Mutating a nanobody against adenosylmethionine decarboxylase

The target was adenosylmethionine decarboxylase from Flavobacteriales, an enzyme of polyamine synthesis, and the sequence used may be just one domain of it. The binding site spanned a helical face and a neighbouring strand. All structures and binding effects described here were predicted by computation, and none were measured.

Target sequence: MLQQGTILGLHILQTLTSSKIQKLTDYESCHLFLDSLLLANKLEKVGESHFIFENKSFTTAICLKESHICIHTWPEINRVTMDVYLCNYSGNNNQKVHDISKEIAFFFEAEIVSSNEIYR

Starting nanobody: EVQLVESGGGLVQPGGSLTLSCAASGSTFSSLTMAWYRQAPGKKRELVAGITTTGAKLYMDSVKGRFTISRDNAKNSVYLQMNSLRAEDTAVYYCAARHARSSSSFDYWGQGTLVTVSS

Modelled complex:
Amino acid sequence: MLQQGTILGLHILQTLTSSKIQKLTDYESCHLFLDSLLLANKLEKVGESHFIFENKSFTTAICLKESHICIHTWPEINRVTMDVYLCNYSGNNNQKVHDISKEIAFFFEAEIVSSNEIYR
Amino acid sequence: EVQLVESGGGLVQPGGSLTLSCAASGSTFSSLTMAWYRQAPGKKRELVAGITTTGAKLYMDSVKGRFTISRDNAKNSVYLQMNSLRAEDTAVYYCAARHARSSSSFDYWGQGTLVTVSS
């Protein structure tokens, strides 16, 4: 039962740095990794969109049932910006948000430059 | 439209090996991302391995070191070499494909080939 003032979930926003330019410019591999990651975490994809720029950087947004994952790569400055938000309607997903954020950083072979956690 | 036909399933003892094949037709194979999924009775389907148009490979943790995915663009085929098979690998194995530029989940699926690992 939802009430006014209910905290619905954890939203993690991260800036990553990675020198692995091949990872930052290969949307297809990232897409395949994300498919695997969502399935392993029992997350249902309800839609997605992406764009690949001329320098092969990419942006992608994955709509999950009442949540999302967004990733944008910046190979020209060795950066990835990303966010993961999972709602807690059917159970506590906060650990999944942490796990998914970690796995994305691992995929890009990245270090975390900044990380912000918002309960909303 | 892409059509996918799997073959190579069968009964095998634990520790044994099998090679699954998937033949694709109806579209330019070299532009497809290919994957193998499996579904055991009463379980949800899971991704086993995937391979990109440039040959990059992804494996589920439980099969790393035992399974190898490969593709042969000249034969419009993708393969799954399965070694050191275990009872928990018993499942129907499905070949799946999507266009590499697609924003969607895998759109094309084979009918599946059964792998049974039993002594």

Numbering runs sequentially along each chain rather than by an antibody scheme. At the start, binder T33 in CDR1 and T52 and T53 in CDR2 gathered around target E28. Binder L58 and F106 covered target L32, while framework residues L47 and Y37 met target S36 and L39. From CDR3, R98 reached target H31 and D35, and S103 reached E48 and H50 on the target strand. Each design was made from, and compared with, the best binder so far, called the parent sequence.

1. L58Y/F106A changed a CDR2 leucine that lay against target L32 and F33 and a CDR3 phenylalanine that also rested on L32. With these mutations, the binder's predicted hold on the target loosened greatly, and no reliable complex emerged. A bulkier, more polar tyrosine may have fitted the hydrophobic patch poorly, or alanine may have removed needed support.

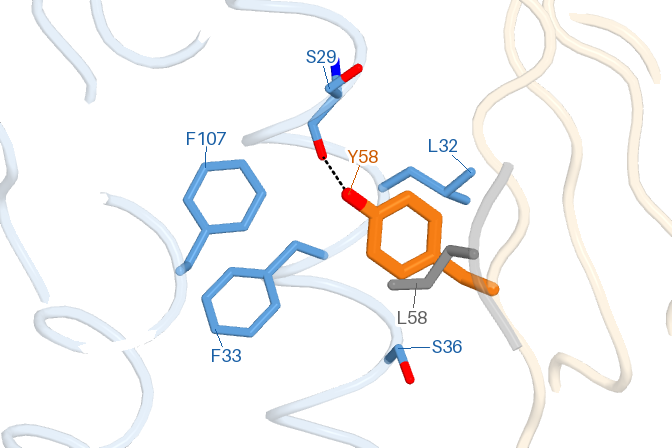
Binder L58Y near target L32, F33 and S36, with the old side chain gray, the new one orange and target residues blue. The close-ups each come from a single predicted structure, whose polar contacts are dashed; the text follows the consensus of the predictions, so the two can differ.

2. R101D/S105G altered the fringe of CDR3, where R101 grazed target H50 and S105 grazed target K45 and E48. Introducing the pair raised predicted binding, and this design became the parent sequence. D101 still only brushed H50, and G105 only E48, so the contacts did not explain the gain. A change in loop charge or flexibility may have contributed.

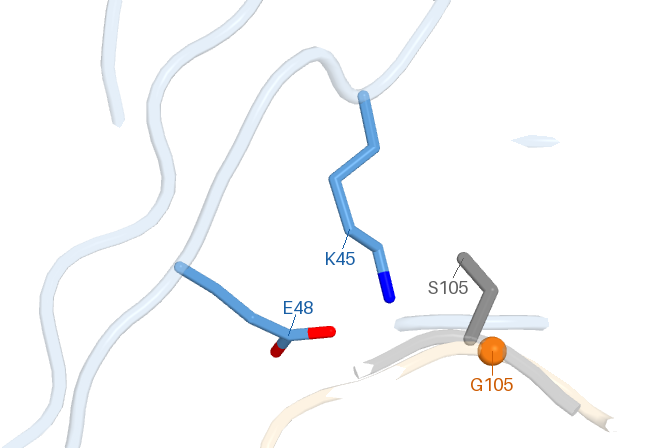
Binder S105G beside target K45 and E48.

3. T52N/L58Q put amides into CDR2, where T52 had pressed against target E28 and S29, and L58 against target L32, F33 and S36. With these swapped in, the nanobody ended up a far weaker binder in the model and could not be placed with confidence. Glutamine may have been too polar for the hydrophobic patch, and asparagine lacked threonine's compact, branched shape.

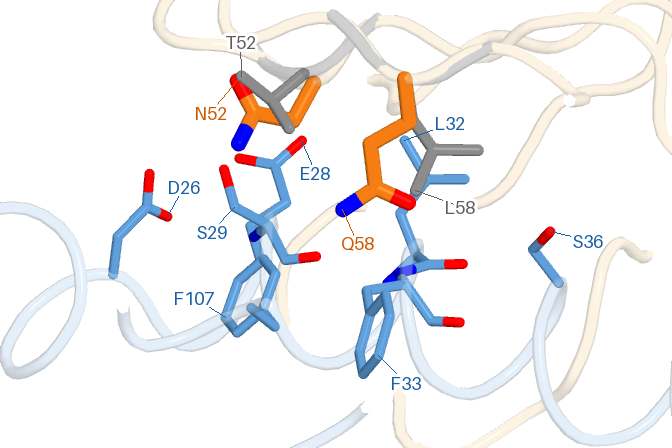
Binder T52N/L58Q laid onto the parent's pose, near target E28, S29, L32 and F33.

4. T33K/S103K replaced T33, which hydrogen-bonded to target E28, and S103, which leaned on target E48 and hydrogen-bonded to H50. Once engineered this way, the binder was predicted to be a much looser partner, with no dependable binding geometry. Lysines near glutamates offered complementary charge, but their long chains probably could not fit where short hydroxyl side chains had reached.

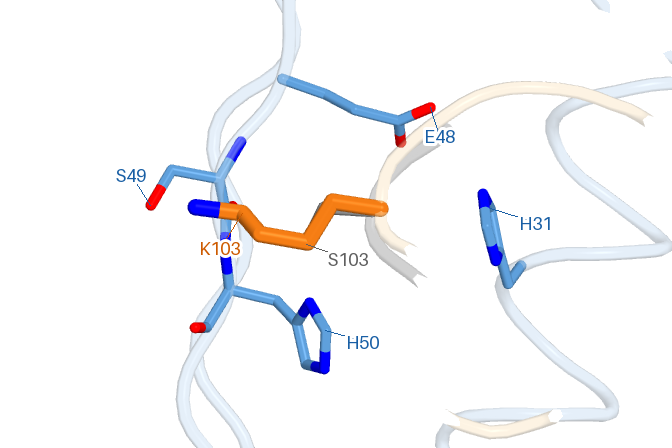
Binder S103K laid onto the parent's pose, beside target H31, E48, S49 and H50.

5. G50Y/A56T enlarged two CDR2 residues: G50 had skimmed target L32, and A56 had skimmed target D26 and S29. The calculation gave reason to expect much weaker binding, and it settled on no trustworthy arrangement. Light contact need not mean spare room, and a ring in place of glycine may have crowded either the target helix or the binder itself.

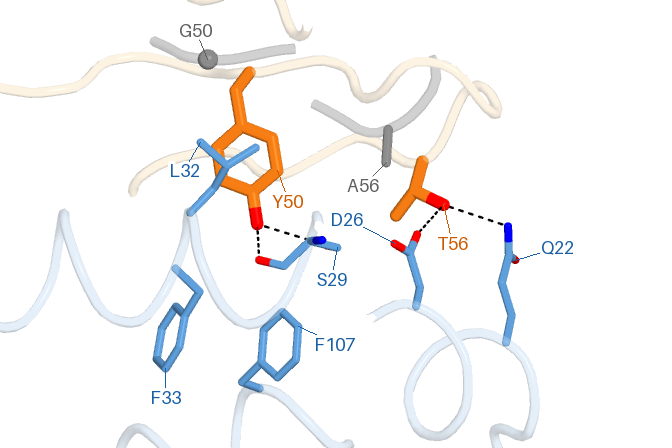
Binder G50Y/A56T with target D26, S29, L32 and F33.

6. A100V/D101R added branching to a CDR3 alanine that sat against target E28 and restored arginine at a position just touching target H50. The predicted change in binding was a large decrease, leaving the binder's placement uncertain. Arginine had been compatible with the starting complex, so the reversal alone seemed an incomplete explanation, and valine may also have strained the loop.

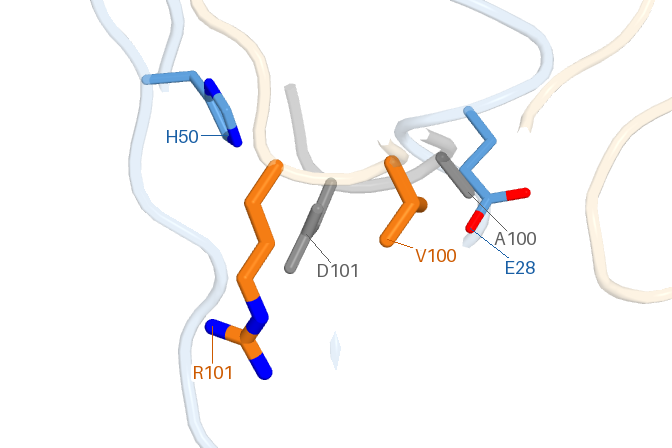
Binder A100V/D101R near target E28 and H50.

7. A100V/S103G paired the same valine, beside target E28, with removal of the serine side chain that met target E48 and H50. With this pair, the modelled hold on the target loosened. V100 still rested on E28, but G103 lost the hydrogen bond to H50 and merely skirted the strand. That loss was a plausible cause, although a cost from valine could not be excluded.

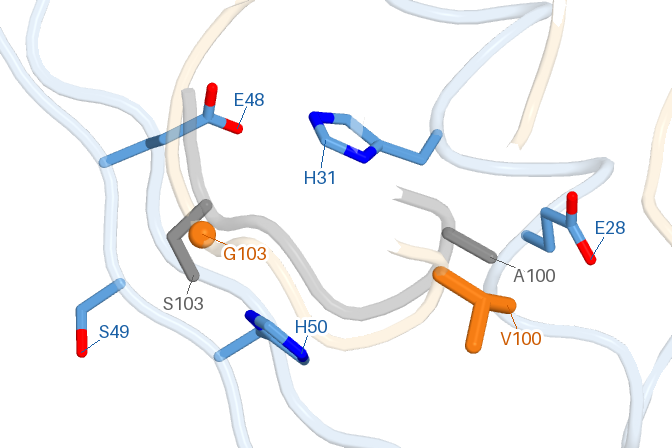
Binder A100V/S103G with target E28, E48, S49 and H50.

8. T53S/R98K made two conservative changes. T53 had nestled against target E28 with backbone and side-chain hydrogen bonds, while R98 had lain against target H31, hydrogen-bonded to it and formed a salt bridge with D35, near the like-charged target K45. Introducing the pair sharply lowered predicted binding, and no credible complex remained to inspect. Lysine kept the charge, but perhaps could not replace arginine's broad, flat guanidinium group.

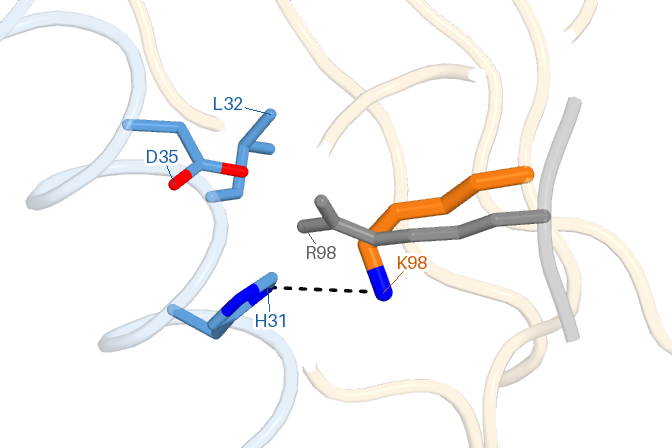
Binder R98K beside target H31, L32 and D35.

9. R98Y/F106M replaced the arginine spanning target H31 and D35 and the phenylalanine on target L32. The swap left a far weaker binder by prediction, with no well-defined position on the target. Neutral tyrosine could not form the salt bridge to D35, which offered a likely reason, though methionine's share was unknown.

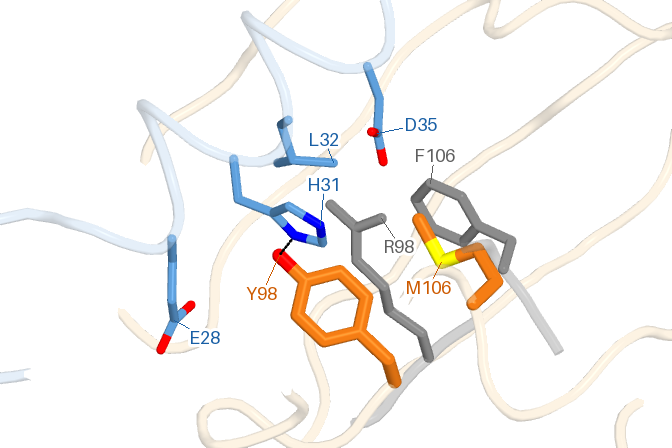
Binder R98Y/F106M with target E28, H31, L32 and D35.

10. L58A/A100K trimmed the leucine touching target L32, F33 and S36 and lengthened the alanine on target E28. So engineered, the binder was predicted to be a tighter partner, and it became the parent sequence. A58 kept contact with L32, and K100 lay against E28 without a modelled salt bridge. Binder E46, L47 and T52 gained packing against target L39, D35 and L32, respectively, while binder S103 and F106 lost theirs against E48 and L32. The smaller residue may have let the binder settle differently on the helix, and lysine may have suited the nearby negative charge.

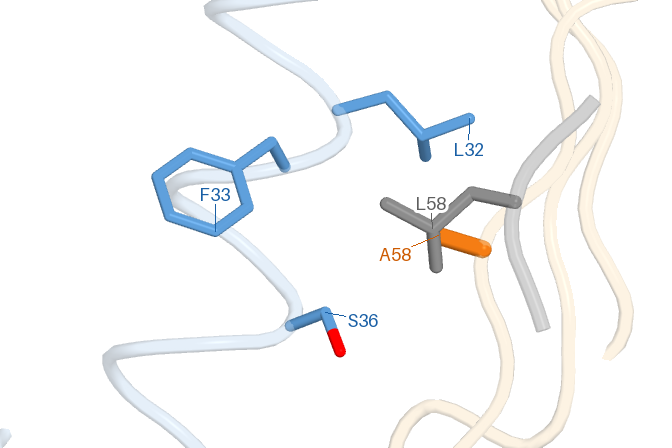
Binder L58A near target L32, F33 and S36.

11. T54K/S104G changed two peripheral residues: T54 in CDR2 had brushed target D26 and E28, and S104 in CDR3 had brushed target H31 and E48. There was reason to expect stronger binding, and both mutations joined the parent sequence. The new residues stayed peripheral, but binder S102 gained a backbone hydrogen bond to target H31. Glycine may have eased the loop's shape, or lysine may have complemented the acidic surface.

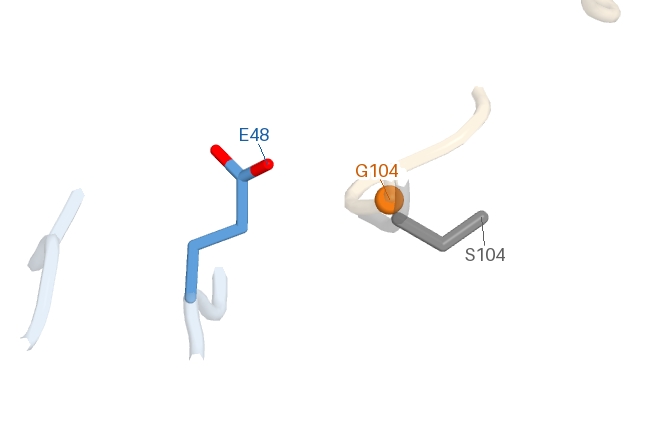
Binder S104G beside target E48.

12. T53S/R98K was tried on the updated parent sequence, where T53 still engaged target E28 and R98 still joined target H31 and D35. The computed change in binding was a large decrease. S53 kept the hydrogen bonds to E28 but lost its packing, and K98 retained only a hydrogen bond to H31. Binder S102 also lost its backbone bond. The missing salt bridge and H31 packing suggested that lysine lacked the necessary reach and shape.

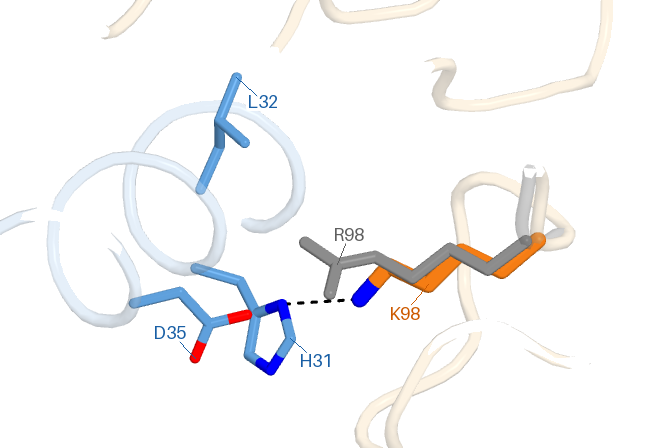
Binder R98K with target H31, L32 and D35.

13. I51Y/A58W brought large aromatics into CDR2, where I51 had hardly reached target L32 and A58 had rested on it. With these, the predicted hold loosened markedly. Y51 remained marginal, and W58 met target S36 instead of L32. Binder T33, Y37 and G104 gained contacts, while binder E46, L47 and T52 lost packing against target L39, D35 and S29. The added bulk probably shifted the binder into a poorer fit.

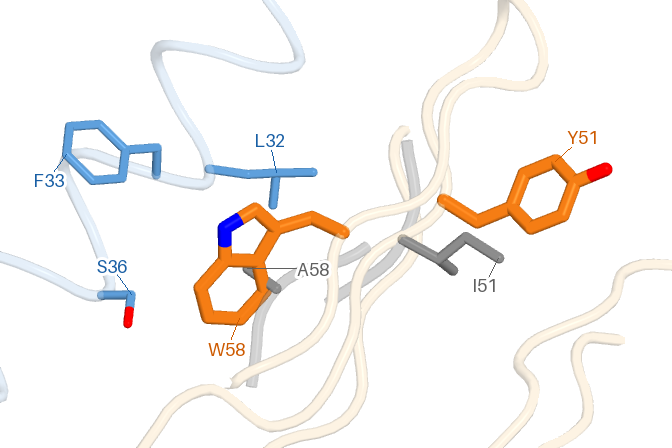
Binder I51Y/A58W near target L32, F33 and S36.

14. I51F/S103N changed the isoleucine at the edge of target L32 and the serine hydrogen-bonded to target H50. Introducing them greatly lowered predicted binding, and the model found no convincing complex. Asparagine may have placed its polar group poorly for H50. Since I51 scarcely met the target, a ring there may instead have disturbed the binder's own packing.

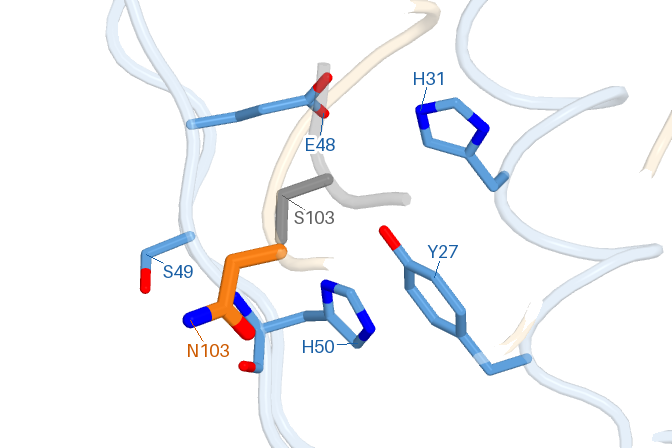
Binder S103N among target Y27, H31, E48 and H50.

15. T52I/S102N replaced a threonine tucked against target E28, S29 and L32 and a serine with a backbone hydrogen bond to target H31. With these swapped in, the nanobody came out a much weaker predicted binder. Both new residues kept those contacts, which left the decline unexplained. Threonine's hydroxyl or the small size of either original residue may have mattered.

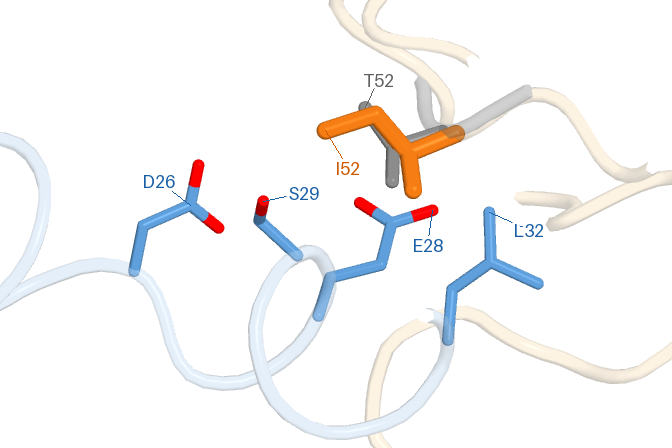
Binder T52I beside target D26, E28, S29 and L32.

16. T52N/K57E changed the same threonine on target E28, S29 and L32, along with a CDR2 lysine that just reached L32. Engineered this way, the binder was expected to be a far looser partner, and its placement was unresolved. Asparagine may again have fitted poorly, while the charge reversal may have been unfavorable near an acidic site.

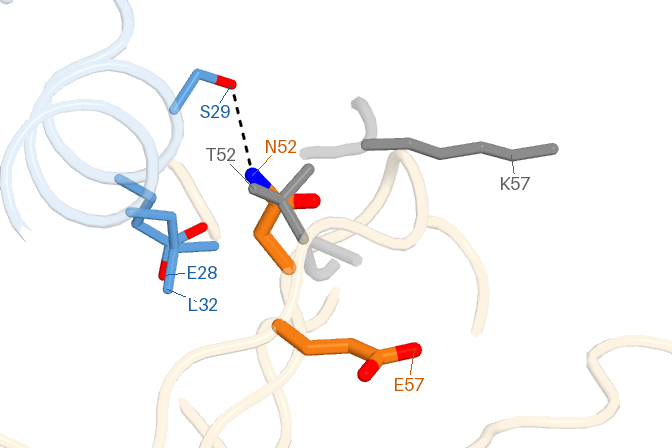
Binder T52N/K57E with target E28, S29 and L32.

17. R98K/K100A altered the arginine on target H31 and D35 and returned the lysine on target E28 to alanine. There was reason to expect far weaker binding. A100 still lay against E28, but K98 kept only its hydrogen bond to H31, and binder S102 lost its backbone bond. The repeated loss of the D35 salt bridge and H31 packing pointed toward R98K, although it was never tested alone.

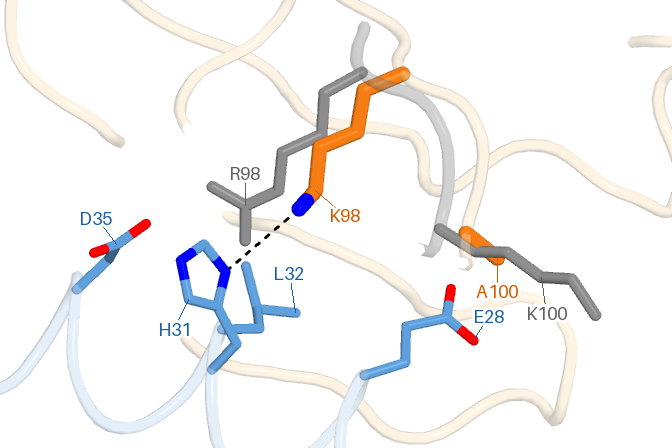
Binder R98K/K100A near target E28, H31 and D35.

18. T53S/G104S removed a methyl group from the threonine on target E28 and restored serine where glycine had grazed target H31 and E48. The predicted change in binding was essentially none, and the parent sequence was kept. S53 preserved the hydrogen bonds without the packing, S104 stayed peripheral, and binder S102 lost its backbone bond to H31. That packing and that bond thus seemed dispensable, further implicating R98K in the T53S/R98K designs.

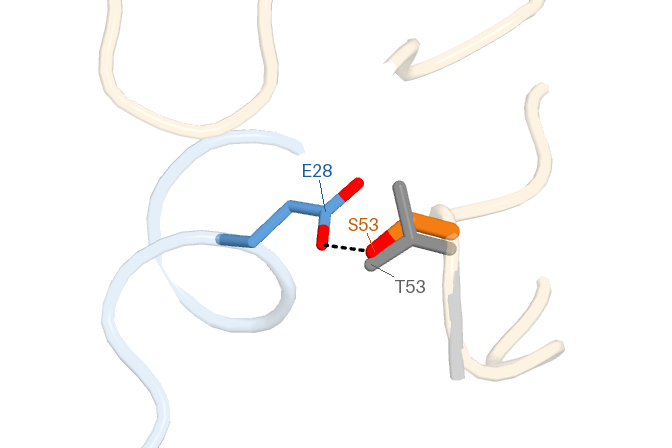
Binder T53S beside target E28.

19. T33H/T53Y put rings in place of the threonines that hydrogen-bonded to target E28. With them, the binder's computed hold loosened severely, and no reliable bound arrangement was found. Both new side chains could form hydrogen bonds in principle, but they were probably too large to do so in the close space around this carboxylate.

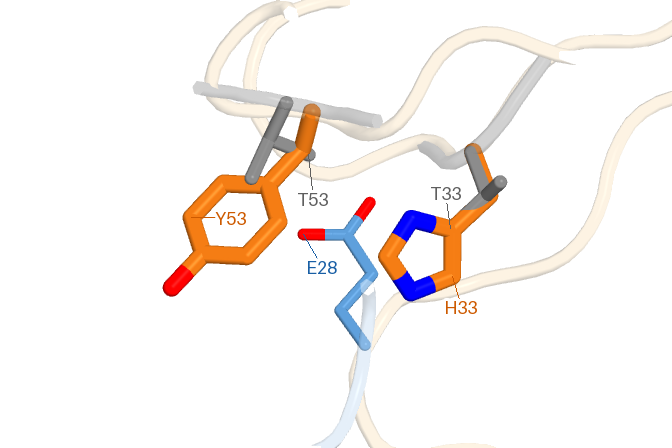
Binder T33H/T53Y laid onto the parent's pose, beside target E28.

The best design overall was design 11, which carried T54K/L58A/A100K/R101D/S104G/S105G relative to the start. It was predicted to bind far better than the starting nanobody, and its interface was modelled with confidence.

Final sequence: EVQLVESGGGLVQPGGSLTLSCAASGSTFSSLTMAWYRQAPGKKRELVAGITTKGAKAYMDSVKGRFTISRDNAKNSVYLQMNSLRAEDTAVYYCAARHKDSSGGFDYWGQGTLVTVSS

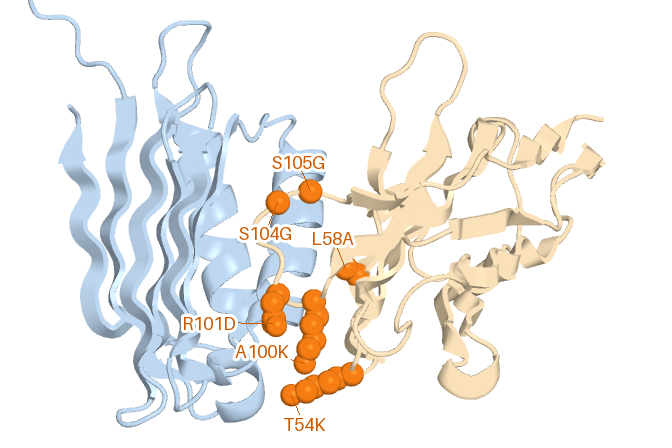
The whole final complex, with the target pale blue, the binder pale orange and side chains that differ from the start as orange spheres.

The predictions favored small hydroxyl side chains around target E28: threonine at binder positions 33 and 52, and threonine or apparently serine at 53. They favored arginine at 98 to span target H31 and D35, and every design with lysine or tyrosine there fared much worse. At the strand, the preferred binder kept S103 hydrogen-bonded to target H50, supported by a backbone bond from D101. Along the helix, a small A58 met target L32, while framework E46 and L47 covered target L39, D35 and S36.

The favored designs also placed lysines at 54 and 100 near target E28 and glycines at 104 and 105 in CDR3, though the mutations came in pairs and their separate contributions remained uncertain. The predictions went against designs with aromatic bulk at 33, 50, 51, 53 or 58, valine at 100, or any tested replacement of T33, T52 or S103. Overall, they favored a binder that kept its short polar contacts and its arginine, stayed compact against the helix, and varied charge and flexibility at the rim.